Biochemist: The target is a DUF7352 domain-containing protein: MIIGKFHLGITDHQTLEIPAPANIRSVIMQPDAFNHENVVLYAEMEKGAEILERKIRMYGTGHEMDDVVGNFIGTVSTEGGQLIWHVYDVTDYDAELHYRP

The starting nanobody, numbered sequentially rather than by an antibody scheme, is: EVQLQASGGGLVRPGGSLRLSCAASGFTFSSWDMMWVRQAPGKGLEWVSAISSYGGRTSYADSVKGRFTISRDNAKNTLYLQMNSLKPEDTAVYYCAKPAQYISDGDYYYWGQGTQVTVSS

Computed backbone of the complex, before any changes:
Amino acid sequence: MIIGKFHLGITDHQTLEIPAPANIRSVIMQPDAFNHENVVLYAEMEKGAEILERKIRMYGTGHEMDDVVGNFIGTVSTEGGQLIWHVYDVTDYDAELHYRP
Amino acid sequence: EVQLQASGGGLVRPGGSLRLSCAASGFTFSSWDMMWVRQAPGKGLEWVSAISSYGGRTSYADSVKGRFTISRDNAKNTLYLQMNSLKPEDTAVYYCAKPAQYISDGDYYYWGQGTQVTVSS
């Protein structure tokens, strides 16, 4: 069992592929070696275990949320504090979301 | 598998212009911030420019600000760098880079093959 580190894209919806058990623990903003802002997620995993999918939602403050209620992971800021994102794991609840393109 | 191929480099005189392209595949291009980095011979990687996933925000290293313009076309999965007013110190191999999703191994970015830019009289 190790703590894996995963970079999140800045988007409303994304899927991570994480080896089991894929227990998501936190999300932070972390500058890289170029001082570029990175949103990173930490999860418990075992290398070589079955790959599980985790569905992630990012919401801005004050935006209407879907009927799907997931597990809150954390709040991060980007753009030097100008943008605030509230990050949720919705894997167990996303099957109820009927998305129209 | 992530693939990034930079192209459009060449030999140009000081004050000239070049437009670099980066073809991307193997991932959802529109979900990721993208960047250009460069490496002069015998030197480390230098960050050049970044663009947000939706293209609305751009940033530049001080050394290229006002001369270089980053852009993207999400429908074509392509990143661009317009380089104007080129100087000899811009001579480098230019790479496009995508942040890695799994970064526990310390490999924070995927790089493709680069394209050589040479600015010389």

Structural biologist: Nothing here is measured; the structures and outcomes all come from a prediction model.

Biochemist: The first mutant combines S52N and Y109W. Binder Ser52, in CDR2, has no lasting contact, while Tyr109, in CDR3, hydrogen-bonds to target Asp32 and rests against it and Phe34. Is this a poorer binder than the start?

Structural biologist: Yes, it is predicted to be poorer, so the start remains the working design. No reliable binding arrangement emerges, and neither replacement can be blamed alone.

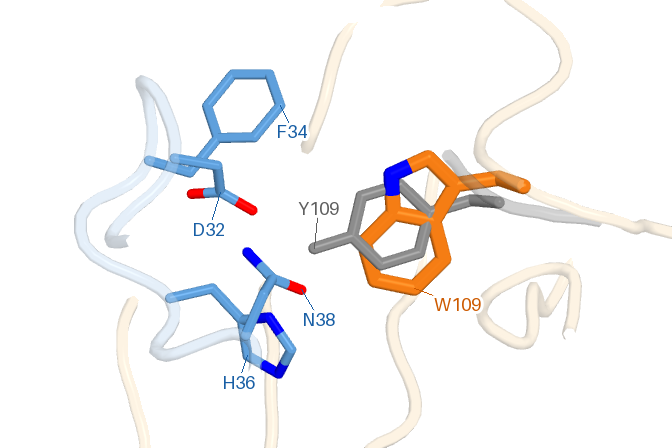
Y109W is shown with the old side chain gray, the new one orange, and target Asp32, Phe34, His36 and Asn38 blue. Throughout, dashed lines are the polar contacts of just the one model drawn; the text counts only contacts that most of the models share.

Biochemist: Binder Trp32, in CDR1, lies against target His7, Leu8 and Gly9. Gln101, in CDR3, touches target Leu16 and bonds backbone to backbone with His7. What is the expected effect of W32Y with Q101H?

Structural biologist: They are expected to enhance binding, and both enter the working design. Tyr32 has no steady partner, but His101 keeps the glutamine's contacts, adds target Phe6 and Glu17, and hydrogen-bonds to the Glu17 backbone. Framework Val37 and Leu45 now reach target Phe34, while binder Ser104 and Asp105 lose their links to target Lys5 and Lys47. The histidine ring may suit these strands, though its effect isn't isolated.

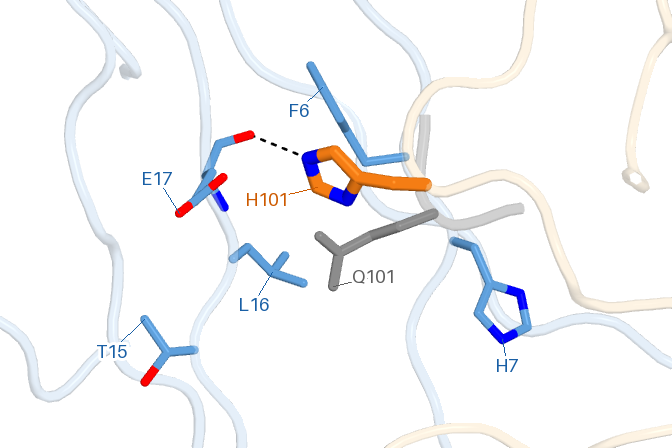
Q101H is shown with target Phe6, His7, Leu16 and Glu17.

Biochemist: In CDR3, Pro99 sits against target His7, and Tyr102 against target Phe6 and Met45. Would you estimate that P99K with Y102R strengthens, weakens or preserves binding?

Structural biologist: Weakens it greatly, by this estimate, so both are dropped. The mutant can't be placed reliably. Flexible, charged side chains probably substitute poorly for these rings.

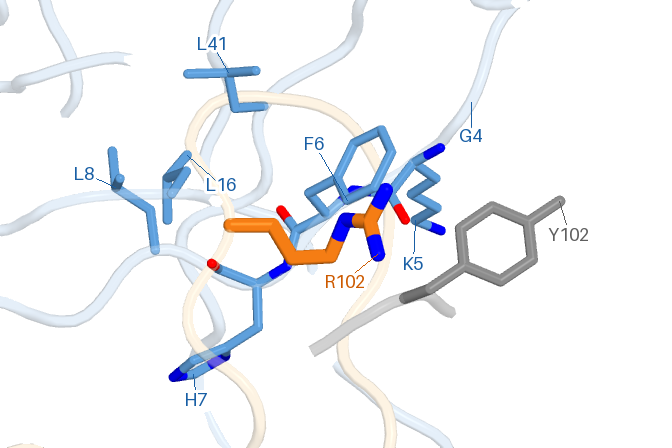
Y102R is overlaid on the earlier pose, near target Phe6, His7 and Leu16.

Biochemist: Consider Y108S. Tyr108, in CDR3, hydrogen-bonds to target Lys5 and leans on Asp32 and Asn38. Does serine raise, lower or preserve binding?

Structural biologist: It lowers predicted binding sharply, so tyrosine stays. No convincing complex forms. Serine keeps a hydroxyl, which suggests that the ring's bulk and reach matter.

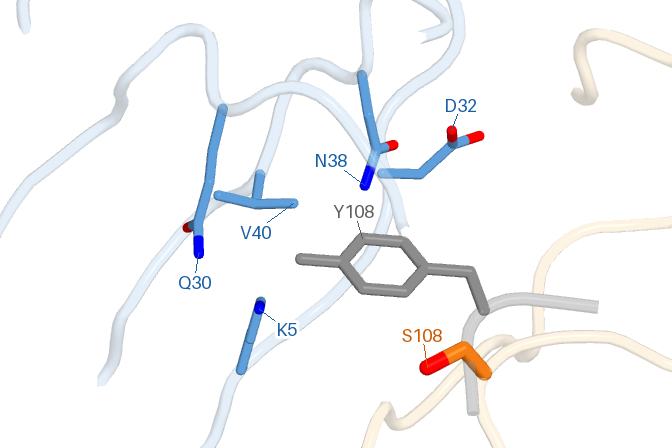
Y108S is shown with target Lys5, Asp32 and Asn38.

Biochemist: Y108L replaces that same tyrosine, and Y54N changes a CDR2 residue that just grazes target Thr11. Where does this double mutant stand against the working design?

Structural biologist: Far behind in predicted binding, and it is set aside. Its position on the target is uncertain. Hydrophobic bulk alone may be insufficient at 108, though Y54N could contribute too.

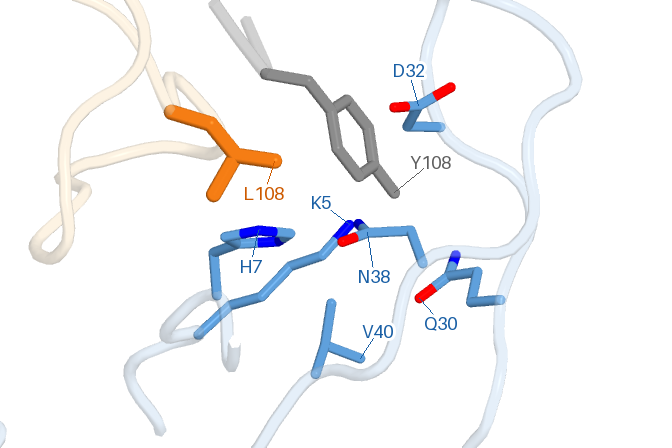
Y108L is shown with target Lys5, Gln30, Asp32 and Asn38.

Biochemist: Ala100, in CDR3, brushes target His7. Binder Tyr109 now hydrogen-bonds to target Asp32 and Asn38 and lies against Asp32 and Phe34. Is A100R with Y109W an improvement?

Structural biologist: Yes, a predicted improvement, and both carry forward. Arg100 still only brushes His7. Trp109 keeps the Asp32 bond and covers target Phe34 and His36, while binder Tyr32 settles against target His7. The larger ring plausibly suits this aromatic patch, but it fares worse in the earlier mutant with S52N, so its value may depend on accompanying changes.

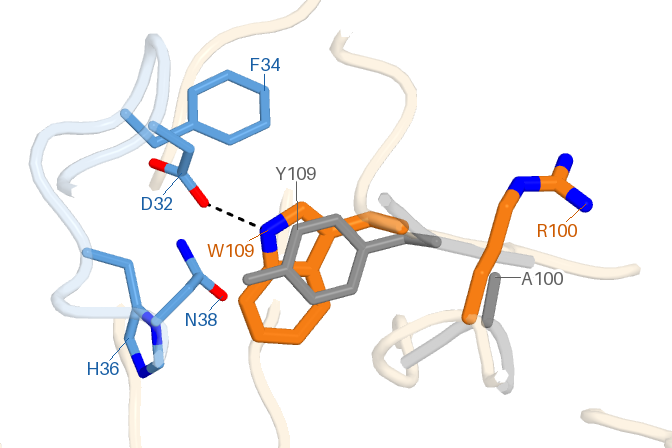
Y109W and A100R are shown with target Asp32, Phe34 and His36.

Biochemist: Binder Tyr102 contacts target Phe6 and Met45, and binder Ile103 touches target Lys5 and His7, pairing backbones with Lys5. Is Y102V with I103R a poorer binder than the working design?

Structural biologist: Yes, much poorer in the prediction, and neither is kept. No dependable pose appears. A smaller side chain at 102 may lose packing, and arginine may be repelled by target Lys5.

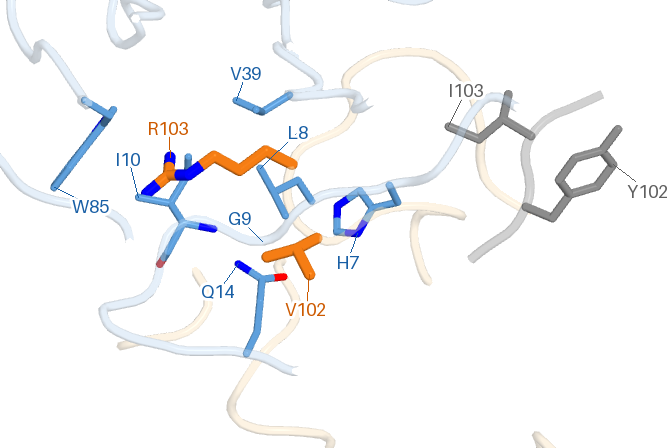
I103R and Y102V are overlaid on the earlier pose, near target His7, Leu8 and Trp85.

Biochemist: Ala50, in CDR2, scarcely reaches target His36, and binder Tyr102 still meets target Phe6 and Met45. What should we expect from A50P with Y102R?

Structural biologist: Expect greatly diminished binding, so the working design stands. The complex is unresolved. Both mutants carrying Arg102 fare badly, consistent with a preference for nonpolar contact there, although proline could also distort the binder's backbone.

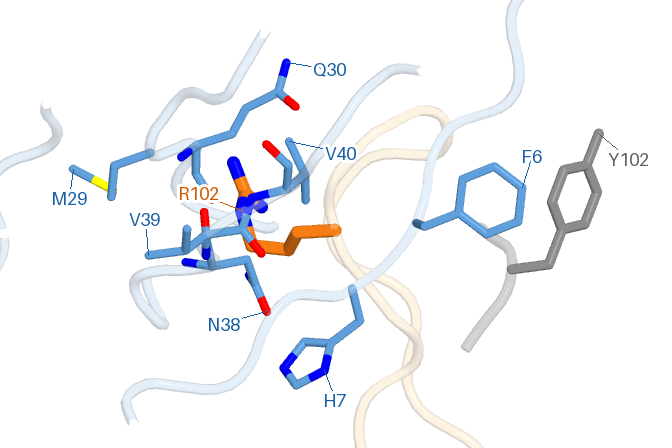
Y102R is overlaid on the earlier pose, near target Phe6, His7 and Val40.

Biochemist: Asp33, in CDR1, touches and hydrogen-bonds to target His36. Binder His101 lies against target Phe6, Leu16 and Glu17, bonding to the His7 and Glu17 backbones. What is your best estimate for D33E with H101Q?

Structural biologist: Binding weakens greatly, by this estimate, and both are discarded. The binder shifts, leaving Glu33 only skimming target His36, Glu37 and Asn38. Gln101 keeps Leu16 and the backbone bonds, adding one to target Thr15, but loses the packing against Phe6 and Glu17. CDR1 gains contacts with target Gly9 and Ile10, while binder Tyr108 loses its bonds to target Lys5 and Gln30. The longer acid, the missing ring or both may be responsible.

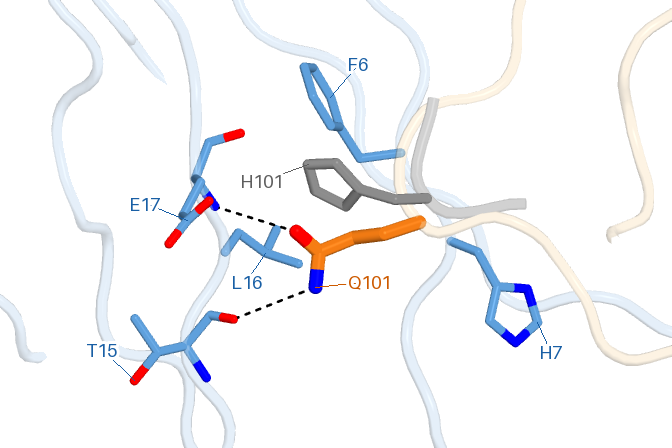
H101Q is shown with target Phe6, Thr15, Leu16 and Glu17.

Biochemist: Consider H101Q with W109Y. His101 has those same partners, and binder Trp109 engages target Asp32, Phe34 and His36. Does restoring the starting residues raise, lower or preserve binding?

Structural biologist: It lowers modelled binding substantially, so histidine and tryptophan remain. Gln101 again loses Phe6, and Tyr109 holds Asp32 and Phe34 but misses His36. Binder Trp47 gains target His36 as binder Met35 loses it, and Tyr108 gains target Ala33 but loses its Lys5 packing and Gln30 bond. Both glutamine reversions point toward histidine's value, without isolating it.

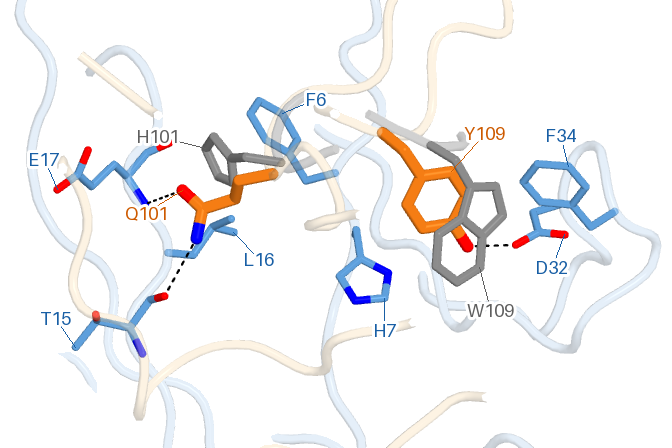
H101Q and W109Y are shown with target Phe6, Glu17, Asp32 and Phe34.

Biochemist: Ser31, in CDR1, makes glancing contact with target Gly9. Where does S31N stand relative to the working design?

Structural biologist: About level in predicted binding, and serine is retained. Asparagine touches Gly9 just as lightly, suggesting a peripheral position.

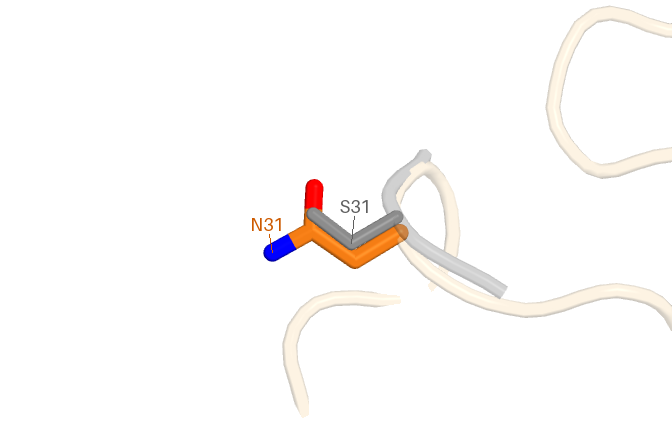
S31N is shown with no target residue close enough to draw.

Biochemist: Binder Pro99 rests on target His7. Binder Tyr108 bonds to target Lys5 and Gln30 and presses against Lys5, Asp32 and Asn38. Is P99T with Y108K an improvement?

Structural biologist: No, it is a large predicted step backward and isn't adopted. There is no trustworthy pose. Threonine may loosen the loop, while lysine removes a ring and could put positive charge beside target Lys5.

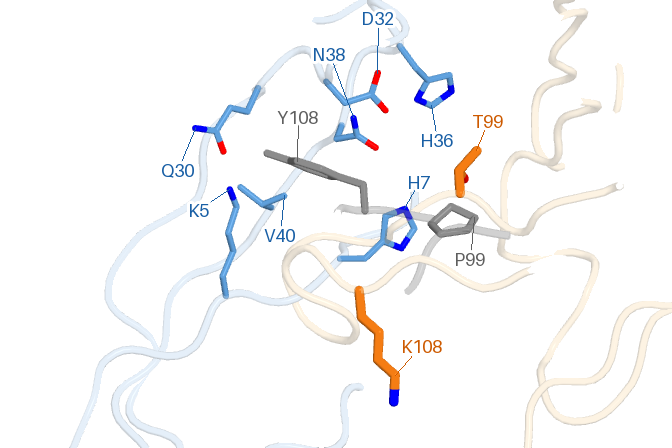
Y108K and P99T are overlaid on the earlier pose, near target Lys5, His7 and Asp32.

Biochemist: H101Y changes the ring facing target Phe6, Leu16 and Glu17, and W109Q removes the one at target Asp32, Phe34 and His36. Is this mutant a poorer binder?

Structural biologist: Yes, it is computed to be far poorer, so neither carries forward. Its placement is unclear. Tyrosine may be too large at 101, or glutamine may not replace the aromatic surface at 109.

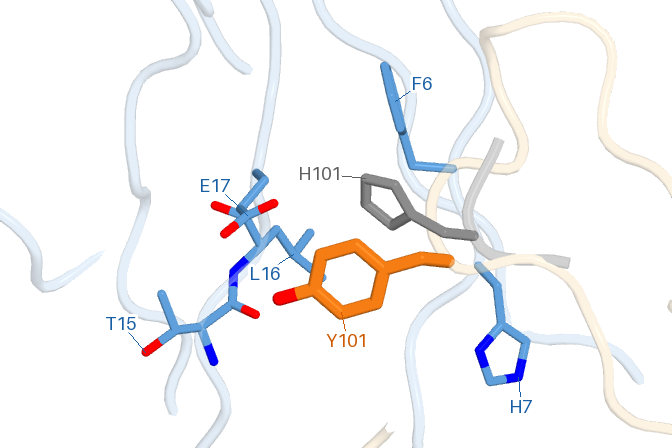
H101Y is overlaid on the earlier pose, near target Phe6, Leu16 and Glu17.

Biochemist: Binder Asp33 hydrogen-bonds to target His36 and sits against it. What is the expected effect of D33S alone?

Structural biologist: It is expected to diminish binding severely, so aspartate stays. No clear binding mode remains. With the glutamate result, this suggests that His36 favors a carboxylate at aspartate's particular reach.

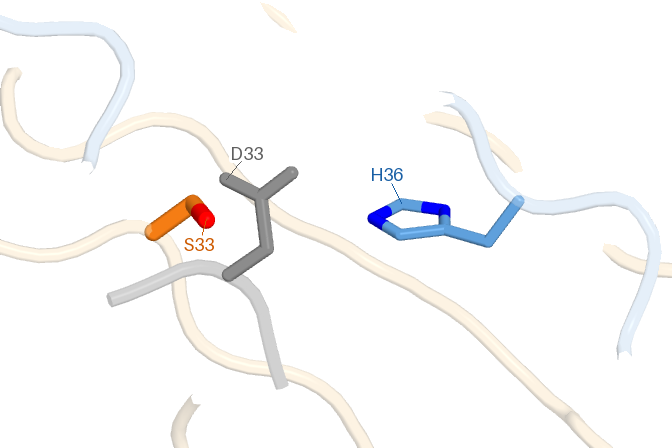
D33S is shown with target His36.

Biochemist: Does P99N, replacing the proline against target His7, strengthen, weaken or preserve binding in your estimate?

Structural biologist: It weakens it markedly, by this estimate, and proline is kept. The mutant finds no secure pose. Lysine and threonine also appear here in poor mutants, so proline's rigidity may shape CDR3 for this site.

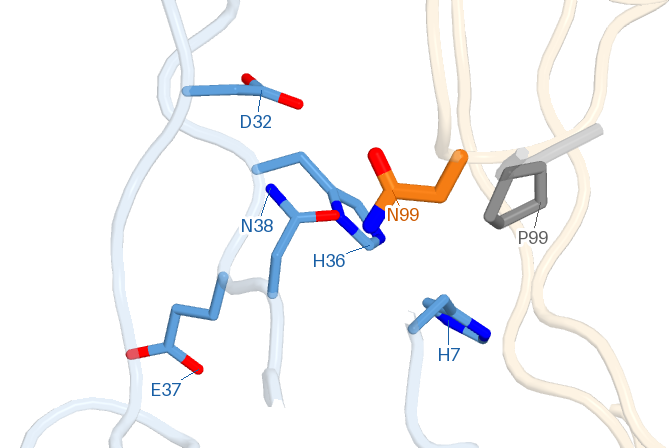
P99N is overlaid on the earlier pose, near target His7, His36 and Asn38.

Biochemist: Consider G55L. Gly55, in CDR2, has no consistent target contact. Does leucine raise, lower or preserve binding?

Structural biologist: It raises predicted binding and joins the working design. Leu55 has no consistent contact either, but neighboring Tyr54 now nestles against target Ile10, Leu83 and Trp85. The benefit seems indirect: replacing flexible glycine may turn the tyrosine toward this hydrophobic patch.

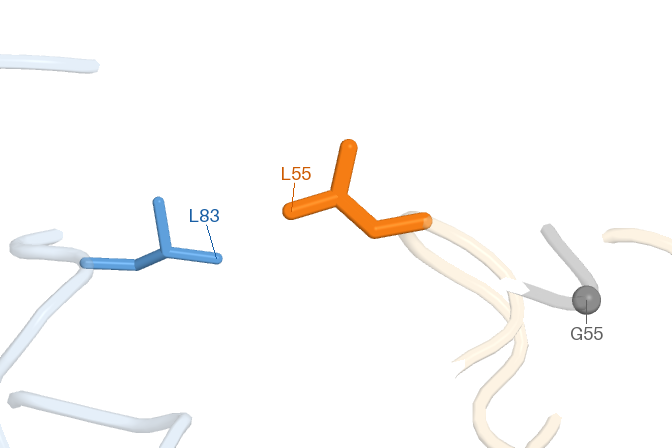
G55L is shown near target Leu83, with the old binder overlaid on the new pose.

Biochemist: Which design is best overall?

Structural biologist: The one carrying W32Y, G55L, A100R, Q101H and Y109W. It has a confidently modelled interface and is predicted to bind far better than the start: EVQLQASGGGLVRPGGSLRLSCAASGFTFSSYDMMWVRQAPGKGLEWVSAISSYLGRTSYADSVKGRFTISRDNAKNTLYLQMNSLKPEDTAVYYCAKPRHYISDGDYWYWGQGTQVTVSS

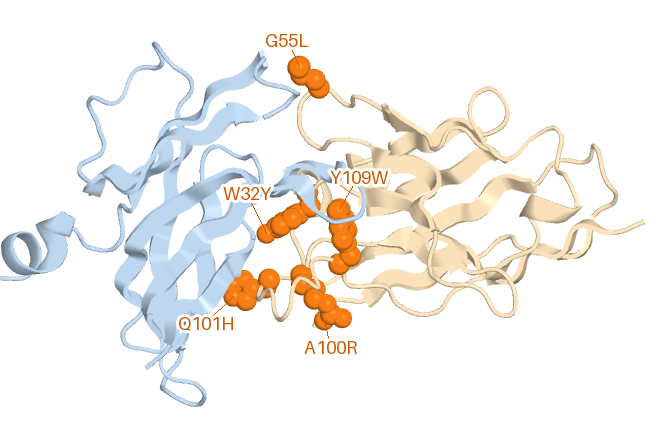
The whole final complex has the target pale blue, the binder pale orange and the changed side chains as orange spheres.

Biochemist: What does this target want from a binder?

Structural biologist: The predictions favor a CDR3 whose backbone pairs with target Lys5 and His7 through Ile103 and His101. Around that pairing, they favor proline at 99, a compact histidine ring at 101, and tyrosine at 102 against target Phe6 and Met45. Binder Tyr108 supplies both a ring and hydrogen bonds to target Lys5 and Gln30.

At target Phe34 and His36, the favored design offers Trp109, the short acid Asp33, and nonpolar support from Met35, Val37 and Trp47. In CDR2, Leu55 appears to help Tyr54 reach its hydrophobic patch, while Arg57 keeps an untested salt bridge to target Glu79.

The clearest things to avoid are serine at binder positions 33 or 108 and asparagine at 99. Less directly, the paired replacements argue against positive charge at 99, 102, 103 or 108, and against giving up the rings at 101 and 109.